# Side-chain swaps in an antibody Fv designed against Sel1

The target is the bacterial protein Sel1: MRVRNQSLLKEEHTMRTRKPIGTTARTGEICPDSGVWQPIGYSTTAPIAEGNRMPPYDGKAVTWKLIQYA

The starting Fv, with heavy (H:) and light (L:) chains each numbered sequentially, is: VH: QVQLKESGPGLVAPSQSLSITCTVSGFSLTSYNVNWVRQPPGKGLEWLGMIFTRGRTTYNSALKSRLSISKDNSKSQVFLKMNSLHTDDTARYYCARELDNAFDYWGQGTTLTVSS VL: DIQMTQSPASLSASVGETVTITCRASGNIIGLLAWYQQKQGKSPQLLVYYASSLADGVPSRFSGSGSGTQYSLKINSLQPEDFGSYYCQHGYSFSTTFGGGTKLEIK

Predicted complex (target, then binder):
Amino acid sequence: MRVRNQSLLKEEHTMRTRKPIGTTARTGEICPDSGVWQPIGYSTTAPIAEGNRMPPYDGKAVTWKLIQYA
Amino acid sequence: QVQLKESGPGLVAPSQSLSITCTVSGFSLTSYNVNWVRQPPGKGLEWLGMIFTRGRTTYNSALKSRLSISKDNSKSQVFLKMNSLHTDDTARYYCARELDNAFDYWGQGTTLTVSS
Amino acid sequence: DIQMTQSPASLSASVGETVTITCRASGNIIGLLAWYQQKQGKSPQLLVYYASSLADGVPSRFSGSGSGTQYSLKINSLQPEDFGSYYCQHGYSFSTTFGGGTKLEIK
Repeated sequence: MRVRNQSLLKEEHTMRTRKPIGTTARTGEICPDSGVWQPIGYSTTAPIAEGNRMPPYDGKAVTWKLIQYA
Repeated sequence: QVQLKESGPGLVAPSQSLSITCTVSGFSLTSYNVNWVRQPPGKGLEWLGMIFTRGRTTYNSALKSRLSISKDNSKSQVFLKMNSLHTDDTARYYCARELDNAFDYWGQGTTLTVSS
Repeated sequence: DIQMTQSPASLSASVGETVTITCRASGNIIGLLAWYQQKQGKSPQLLVYYASSLADGVPSRFSGSGSGTQYSLKINSLQPEDFGSYYCQHGYSFSTTFGGGTKLEIK
């Protein structure tokens, strides 16, 4: 069947495509891929699952970098 | 209207297996992780495991050998299976949606009693 | 695995009082902590996420605070509907844990 709805297309895309290591996301943005993330400028890391909003770091907005896949 | 609803057998004999279905509505299982939590009567909450949007699972390490979580995205259902039941597995079983590293919506729970 | 130590296990207080419940994590959870309220016979309800962010519809008399390994839930001016059980939960792994709970009872 040639027709795909957006839900099926999103699911297939998610299953087939991981964001590259080094991908960034700011506090408040949707986490694009499950993995271990690191705030830029810090040595701390956190495991964050796709679908969650990227958290603050100690109450402050930060940029997170994907360093390892989940 | 985000909703989750657990459905299970109610009463099961020791050594048998549990199967509980969580049916969700108002959100897609491809967009949110779902977690399973149980609560024995009069006791606290115990996390059991979760299923990621892409189908990977993680489990409470103490229970991992007996647990299996799966889902059917097209049916909006998440499944919990637990083998080799003991009377200590008597509890209310919940499924919950994950957002912001927390569980923002919970089902009403379904009670499992493990008794001969 | 990160363990959550919640205290006190039970607490008696009167309407109008201010109470504080605490959680200690066995390792740094960098503010990835949630608080839940559970009334007798009901499902848990999210109160706080990210240590200090109130969930939608939660009264402002609830507040969360803390960082690192130490976190608190404060309830100002207790109301009759605030009595019940409270749980913390860390979100700092794909394998999460709840605190042991605090039963808040009317004095």

All structures and effects on binding described here are computed, not measured.

## 1. Y to H at position L:92

Swapping Y for H at L:92, in CDR-L3, has a negative predicted effect. The tyrosine donates a hydrogen bond to the backbone of target T45 and lies against A46 and P47. Histidine keeps only the P47 contact, probably because its smaller ring cannot span the same stretch of Sel1. The starting design remains the template, the best design so far and the basis of the next variant.

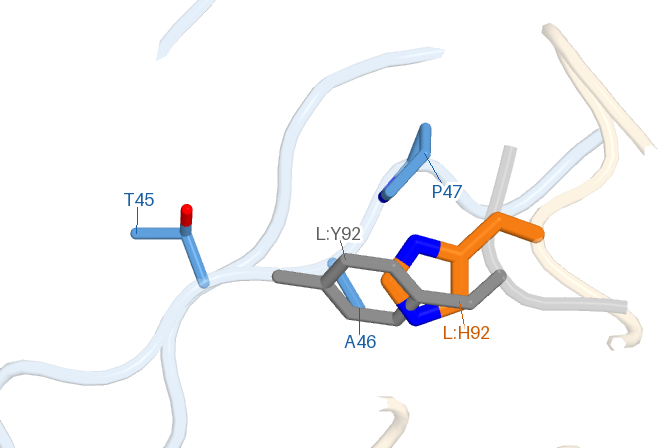
Y to H at L:92 beside target T45, A46 and P47, with the old side chain gray, the new one orange and target residues blue. Only one of the repeated predictions is pictured each time, with dashes for its possible hydrogen bonds; a bond that most other predictions lack is treated as absent in the text.

## 2. D to K at position H:100

Replacing D with K at H:100, in CDR-H3, leaves predicted binding about the same, and the swap is not kept. The aspartate forms a salt bridge with target R53. Lysine gives this up but still rests against R53 and retains the main-chain hydrogen bond to target N52. Tolerance of a reversed charge suggests that the salt bridge contributes little on balance.

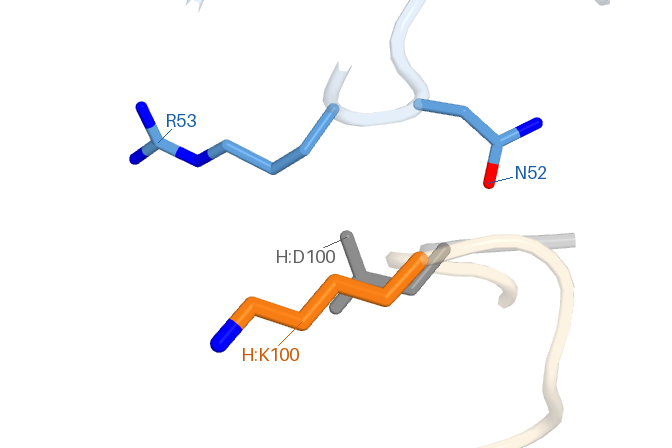
D to K at H:100, with target N52 and R53.

## 3. Y to E at position L:50

The variant with E for Y at L:50, in CDR-L2, is expected to be a weaker binder and is set aside. The tyrosine covers target P55 and P56 and hydrogen-bonds to the backbone of R53. Glutamate loses that bond and only grazes the prolines. Proline rings pair well with aromatic faces, for which a carboxylate is likely a poor substitute.

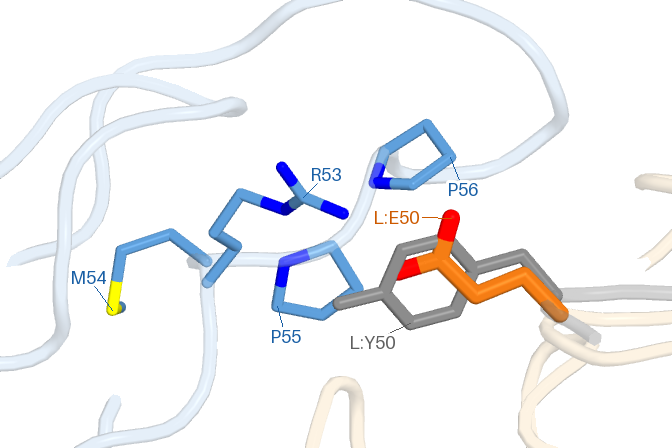
Y to E at L:50, with target R53, M54, P55 and P56.

## 4. I to N at position L:30

For I to N at L:30, in CDR-L1, the predicted effect is negative, so isoleucine stays. Its nonpolar contact with target Y57 gives way to hydrogen bonds with target T44 and the backbone of T45. Elsewhere, H:R56 comes near the like-charged target R18. The new bonds may merely replace those that asparagine makes with water, gaining too little to pay for the lost packing.

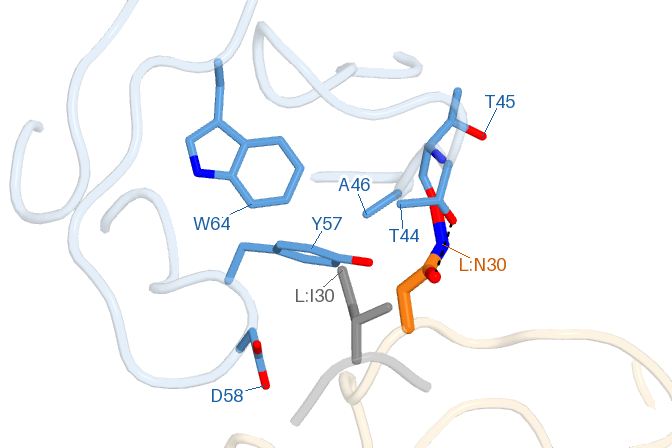
I to N at L:30, with target residues including T44, T45 and Y57.

## 5. R to V at position H:54

A weaker binder is expected when R becomes V at H:54, in CDR-H2, and the template stands. The arginine forms a salt bridge with target D33, hydrogen-bonds to the backbone of T17 and lies against R18 despite their shared charge. The valine variant cannot be placed reliably on Sel1, so its contacts are unknown. Loss of the arginine's polar interactions is a plausible cause.

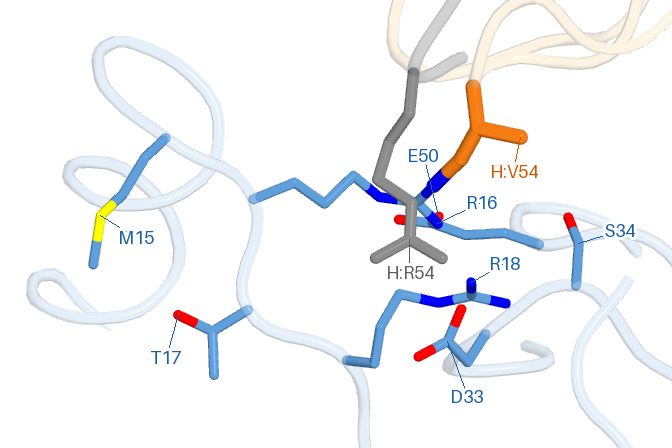
R to V at H:54, with target residues including T17, R18, D33 and E50.

## 6. D to W at position H:100

The predicted effect of D to W at H:100 is positive, and this variant becomes the template. Tryptophan forfeits the salt bridge to target R53 but stays against that residue and preserves the main-chain bond to N52. Next door, H:L99 gains contact with target N52.

Since aspartate and lysine perform alike here, charge is unlikely to be the deciding property. The broad indole may give the target arginine a better surface to lie on, and the neighboring leucine's new contact may add to the gain.

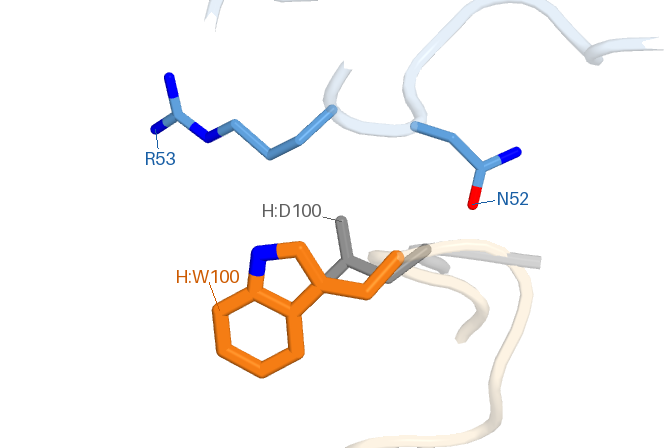
D to W at H:100, with target N52 and R53.

## 7. N to Q at position H:101

With Q in place of N at H:101, also in CDR-H3, the Fv is expected to be a stronger binder. The swap joins H:W100 in the template. Both residues sit against target N52 and hydrogen-bond to it through their main chain, so the contacts do not explain the gain. The extra methylene may simply let the amide settle more comfortably.

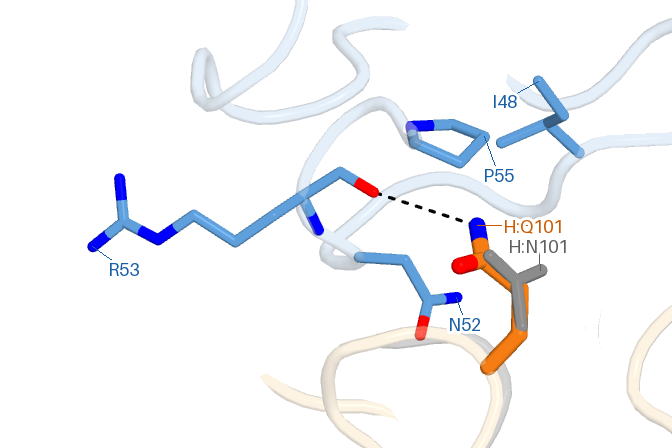
N to Q at H:101, with target I48, N52, R53 and P55.

## 8. I to D at position L:30

Changing I to D at L:30 has a strongly negative predicted effect, and the variant is dropped. In the current template, the isoleucine leans on target T44. With aspartate, no dependable arrangement of the complex emerges. Taken with the asparagine result, this suggests a preference for a nonpolar side chain, a charged group being still costlier than an amide to withdraw from water.

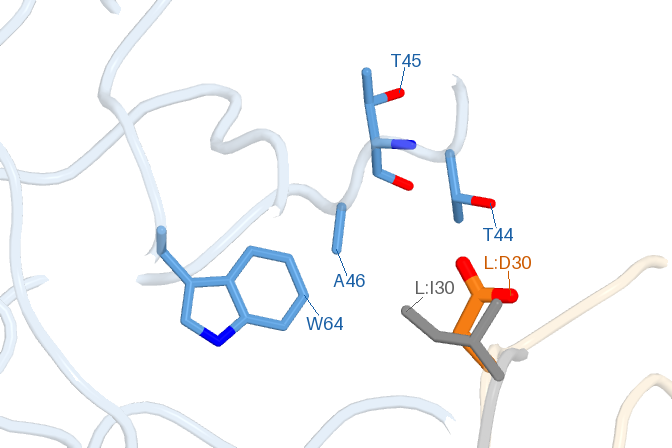
I to D at L:30, overlaid on the template's pose, with target T44, T45, A46 and W64.

## 9. R to P at position H:54

The R to P variant at H:54 is expected to be a weaker binder and is not adopted. In this template, the arginine forms salt bridges with target D33 and E50, hydrogen-bonds to the backbones of T17 and P32, and bonds to E50 through its own main chain. Proline retains only a packing contact with E50, while H:T53 stops packing against that residue. Proline has neither a charge nor a backbone NH to donate, which probably accounts for the loss.

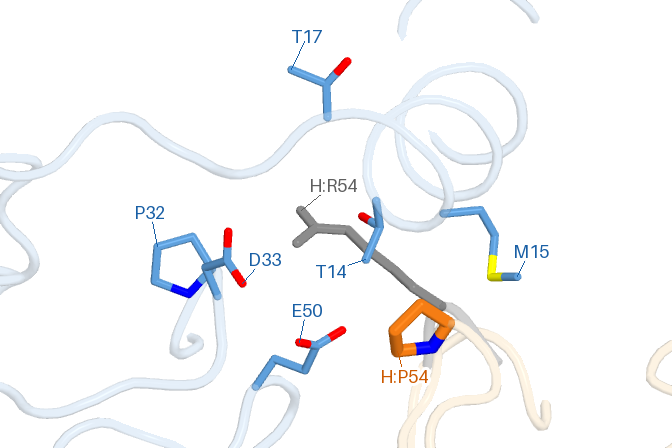
R to P at H:54, with target residues including T17, P32, D33 and E50.

## 10. I to E at position L:30

A much weaker binder is expected from I to E at L:30, and the template is unchanged. The isoleucine touches target T44, whereas the glutamate variant's placement is too uncertain to assign contacts. The longer acid fares as badly as aspartate, which points to charge and polarity as the trouble more than to reach.

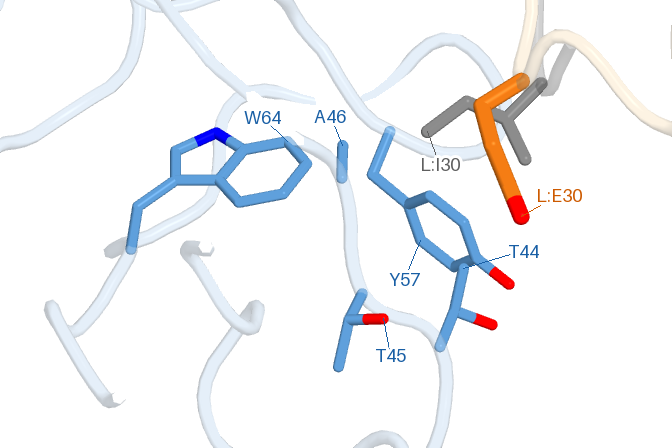
I to E at L:30, overlaid on the template's pose, with target T44, T45, A46, Y57 and W64.

## 11. R to K at position H:54

The predicted effect of R to K at H:54 is neutral, so arginine is retained. Lysine preserves the salt bridge to target D33, along with the main-chain bond and packing at E50. It gives up the E50 salt bridge and the bonds to the T17 and P32 backbones, but also avoids the close approach to positively charged R18. Set beside valine and proline, it suggests that what matters is a long, positive side chain able to reach target D33.

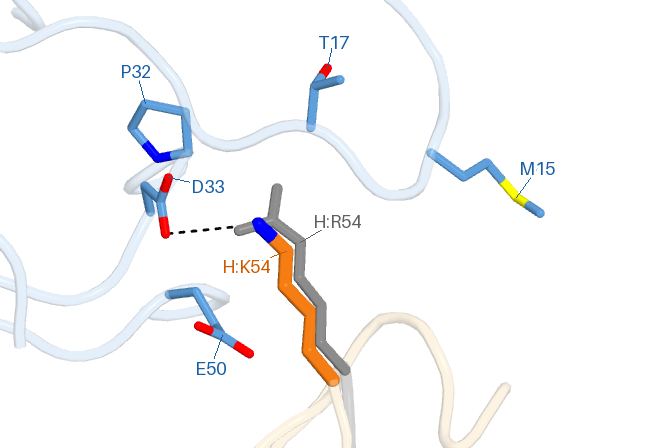
R to K at H:54, with target M15, T17, P32, D33 and E50.

## 12. V to M at position H:34

Exchanging V for M at H:34, in CDR-H1, makes no appreciable difference to predicted binding. Neither side chain has a persistent contact with Sel1, which is consistent with that result. The template keeps its valine.

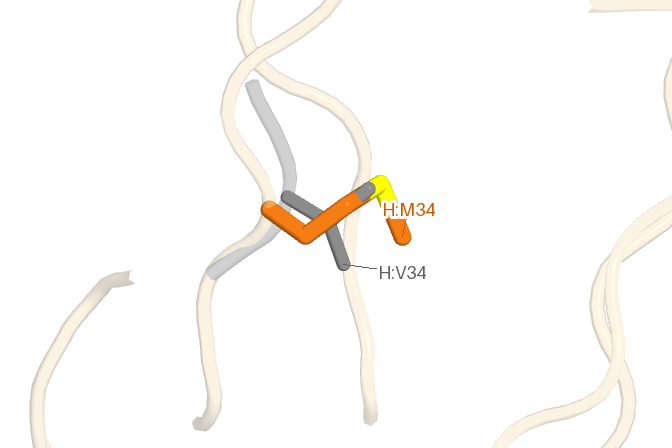
V to M at H:34, with no target residue near enough to be drawn.

## 13. Y to W at position L:50

The Y to W variant at L:50 is expected to be a stronger binder, and it becomes the template, retaining H:W100 and H:Q101. Tryptophan loses the tyrosine's hydrogen bond to the backbone of target R53, but extends the packing from P55 and P56 to include R53 and M54. With glutamate worse than tyrosine and tryptophan better, this position appears to reward aromatic surface more than that particular hydrogen bond.

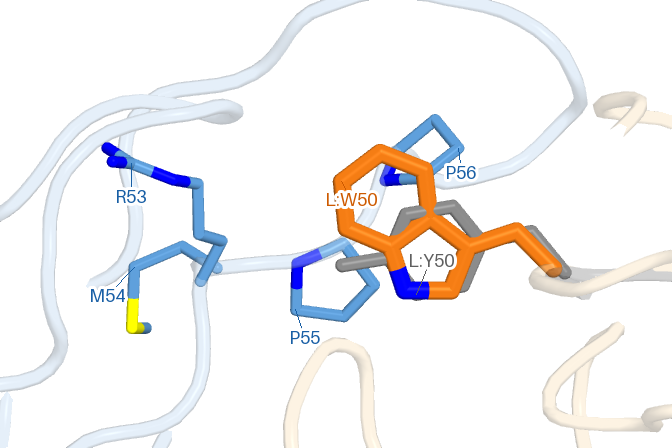
Y to W at L:50, with target R53, M54, P55 and P56.

## 14. L to R at position H:99

Predicted binding holds roughly level when L becomes R at H:99, in CDR-H3, and the swap is not carried forward. The leucine nestles against target N52 and R53. Arginine loses this packing and brings a positive charge close to R53. Both changes look unfavorable, so the contacts leave the tolerance unexplained.

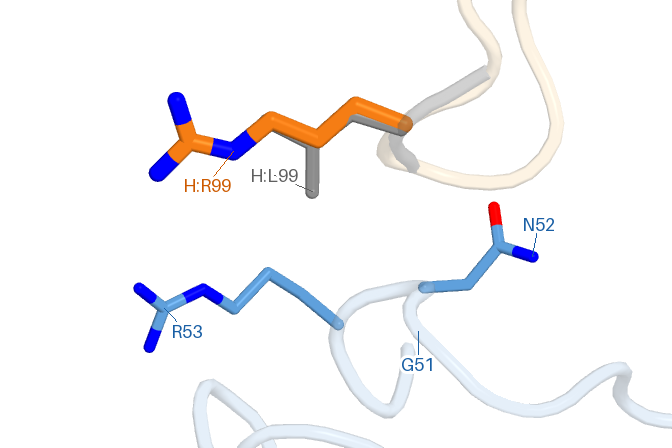
L to R at H:99, with target G51, N52 and R53.

## 15. S to V at position L:93

For S to V at L:93, in CDR-L3, the predicted effect is negative, and serine stays. The serine only brushes target P47, while valine makes fuller contact with it. At the same time, L:I30 loses its contact with target Y57. The branched side chain may shift the light-chain loops enough for a local gain to cost more nearby.

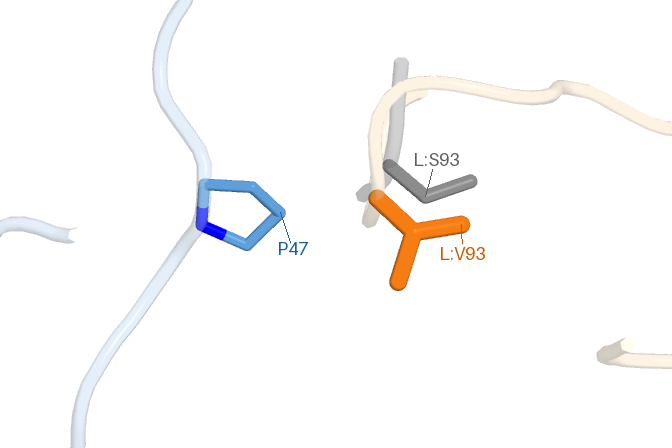
S to V at L:93, with target P47.

## 16. F to V at position H:52

The variant with V for F at H:52, in CDR-H2, is expected to bind about as well as the template and does not replace it. Phenylalanine touches target S34, A49 and E50, whereas valine reaches only E50. In addition, H:T53 loses its main-chain bond and packing with target E50, H:L99 parts from target N52, and H:R56 approaches target R18. Why these changes cost so little is not evident from the contacts.

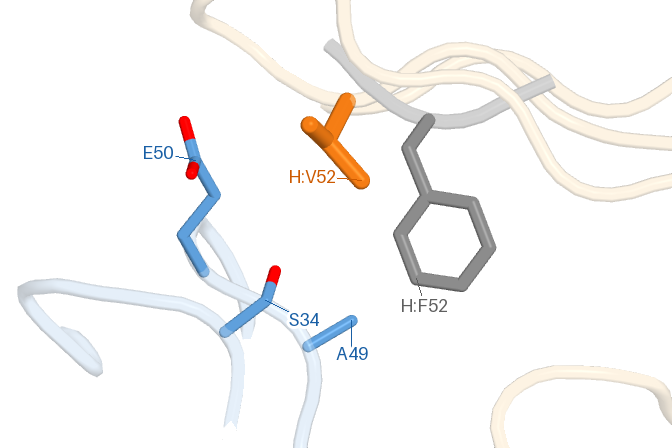
F to V at H:52, with target S34, A49 and E50.

## The resulting design and the preferences of Sel1

The best design is variant 13: VH: QVQLKESGPGLVAPSQSLSITCTVSGFSLTSYNVNWVRQPPGKGLEWLGMIFTRGRTTYNSALKSRLSISKDNSKSQVFLKMNSLHTDDTARYYCARELWQAFDYWGQGTTLTVSS VL: DIQMTQSPASLSASVGETVTITCRASGNIIGLLAWYQQKQGKSPQLLVYWASSLADGVPSRFSGSGSGTQYSLKINSLQPEDFGSYYCQHGYSFSTTFGGGTKLEIK

It combines D to W at position H:100, N to Q at position H:101 and Y to W at position L:50. It is expected to be a much stronger binder than the starting Fv, and its interface is modelled with confidence.

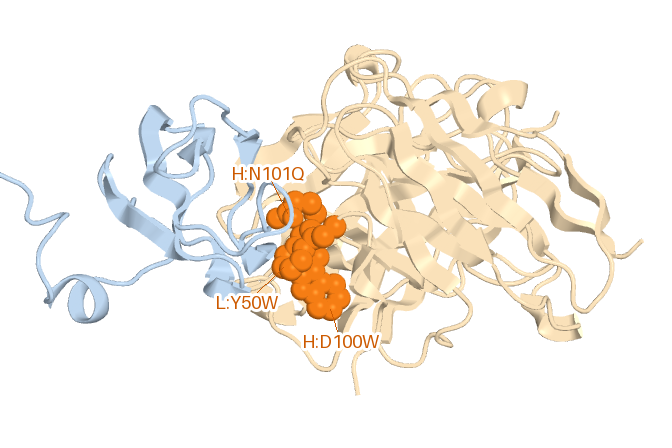
The whole final complex, with Sel1 pale blue, the Fv pale orange and the side chains that differ from the start as orange spheres.

The predictions favor broad aromatic coverage of the target stretch from N52 to P56. Tryptophan suits both H:100, against target R53, and L:50, along R53 through P56. Glutamine is preferred to asparagine at H:101, and in the final complex it also hydrogen-bonds to the backbone of target R53. Target N52 is held by H:E98 and the main chain of H:100 and H:101.

Around target D33 and E50, the predictions favor a long, positive side chain at H:54, either arginine or lysine. Near target T44 to P47 and Y57, they favor nonpolar isoleucine at L:30, tyrosine at L:92 and the small serine at L:93. Other contacts come from H:N33 and H:T53 at target E50, L:L32 at target P55, and L:F94 across the patch around target P47 to A49. These positions, like H:98, are never varied, so their preferences remain open.

The swaps to avoid, on these predictions, are above all acidic residues at L:30. Also unfavorable are asparagine there, glutamate at L:50, valine or proline at H:54, histidine at L:92 and valine at L:93. Positions H:34, H:52 and H:99 each tolerate the swap tried without gaining from it. Overall, the modelled interface favors aromatic and nonpolar packing even at the price of a polar bond, provided H:54 keeps a positive charge within reach of target D33.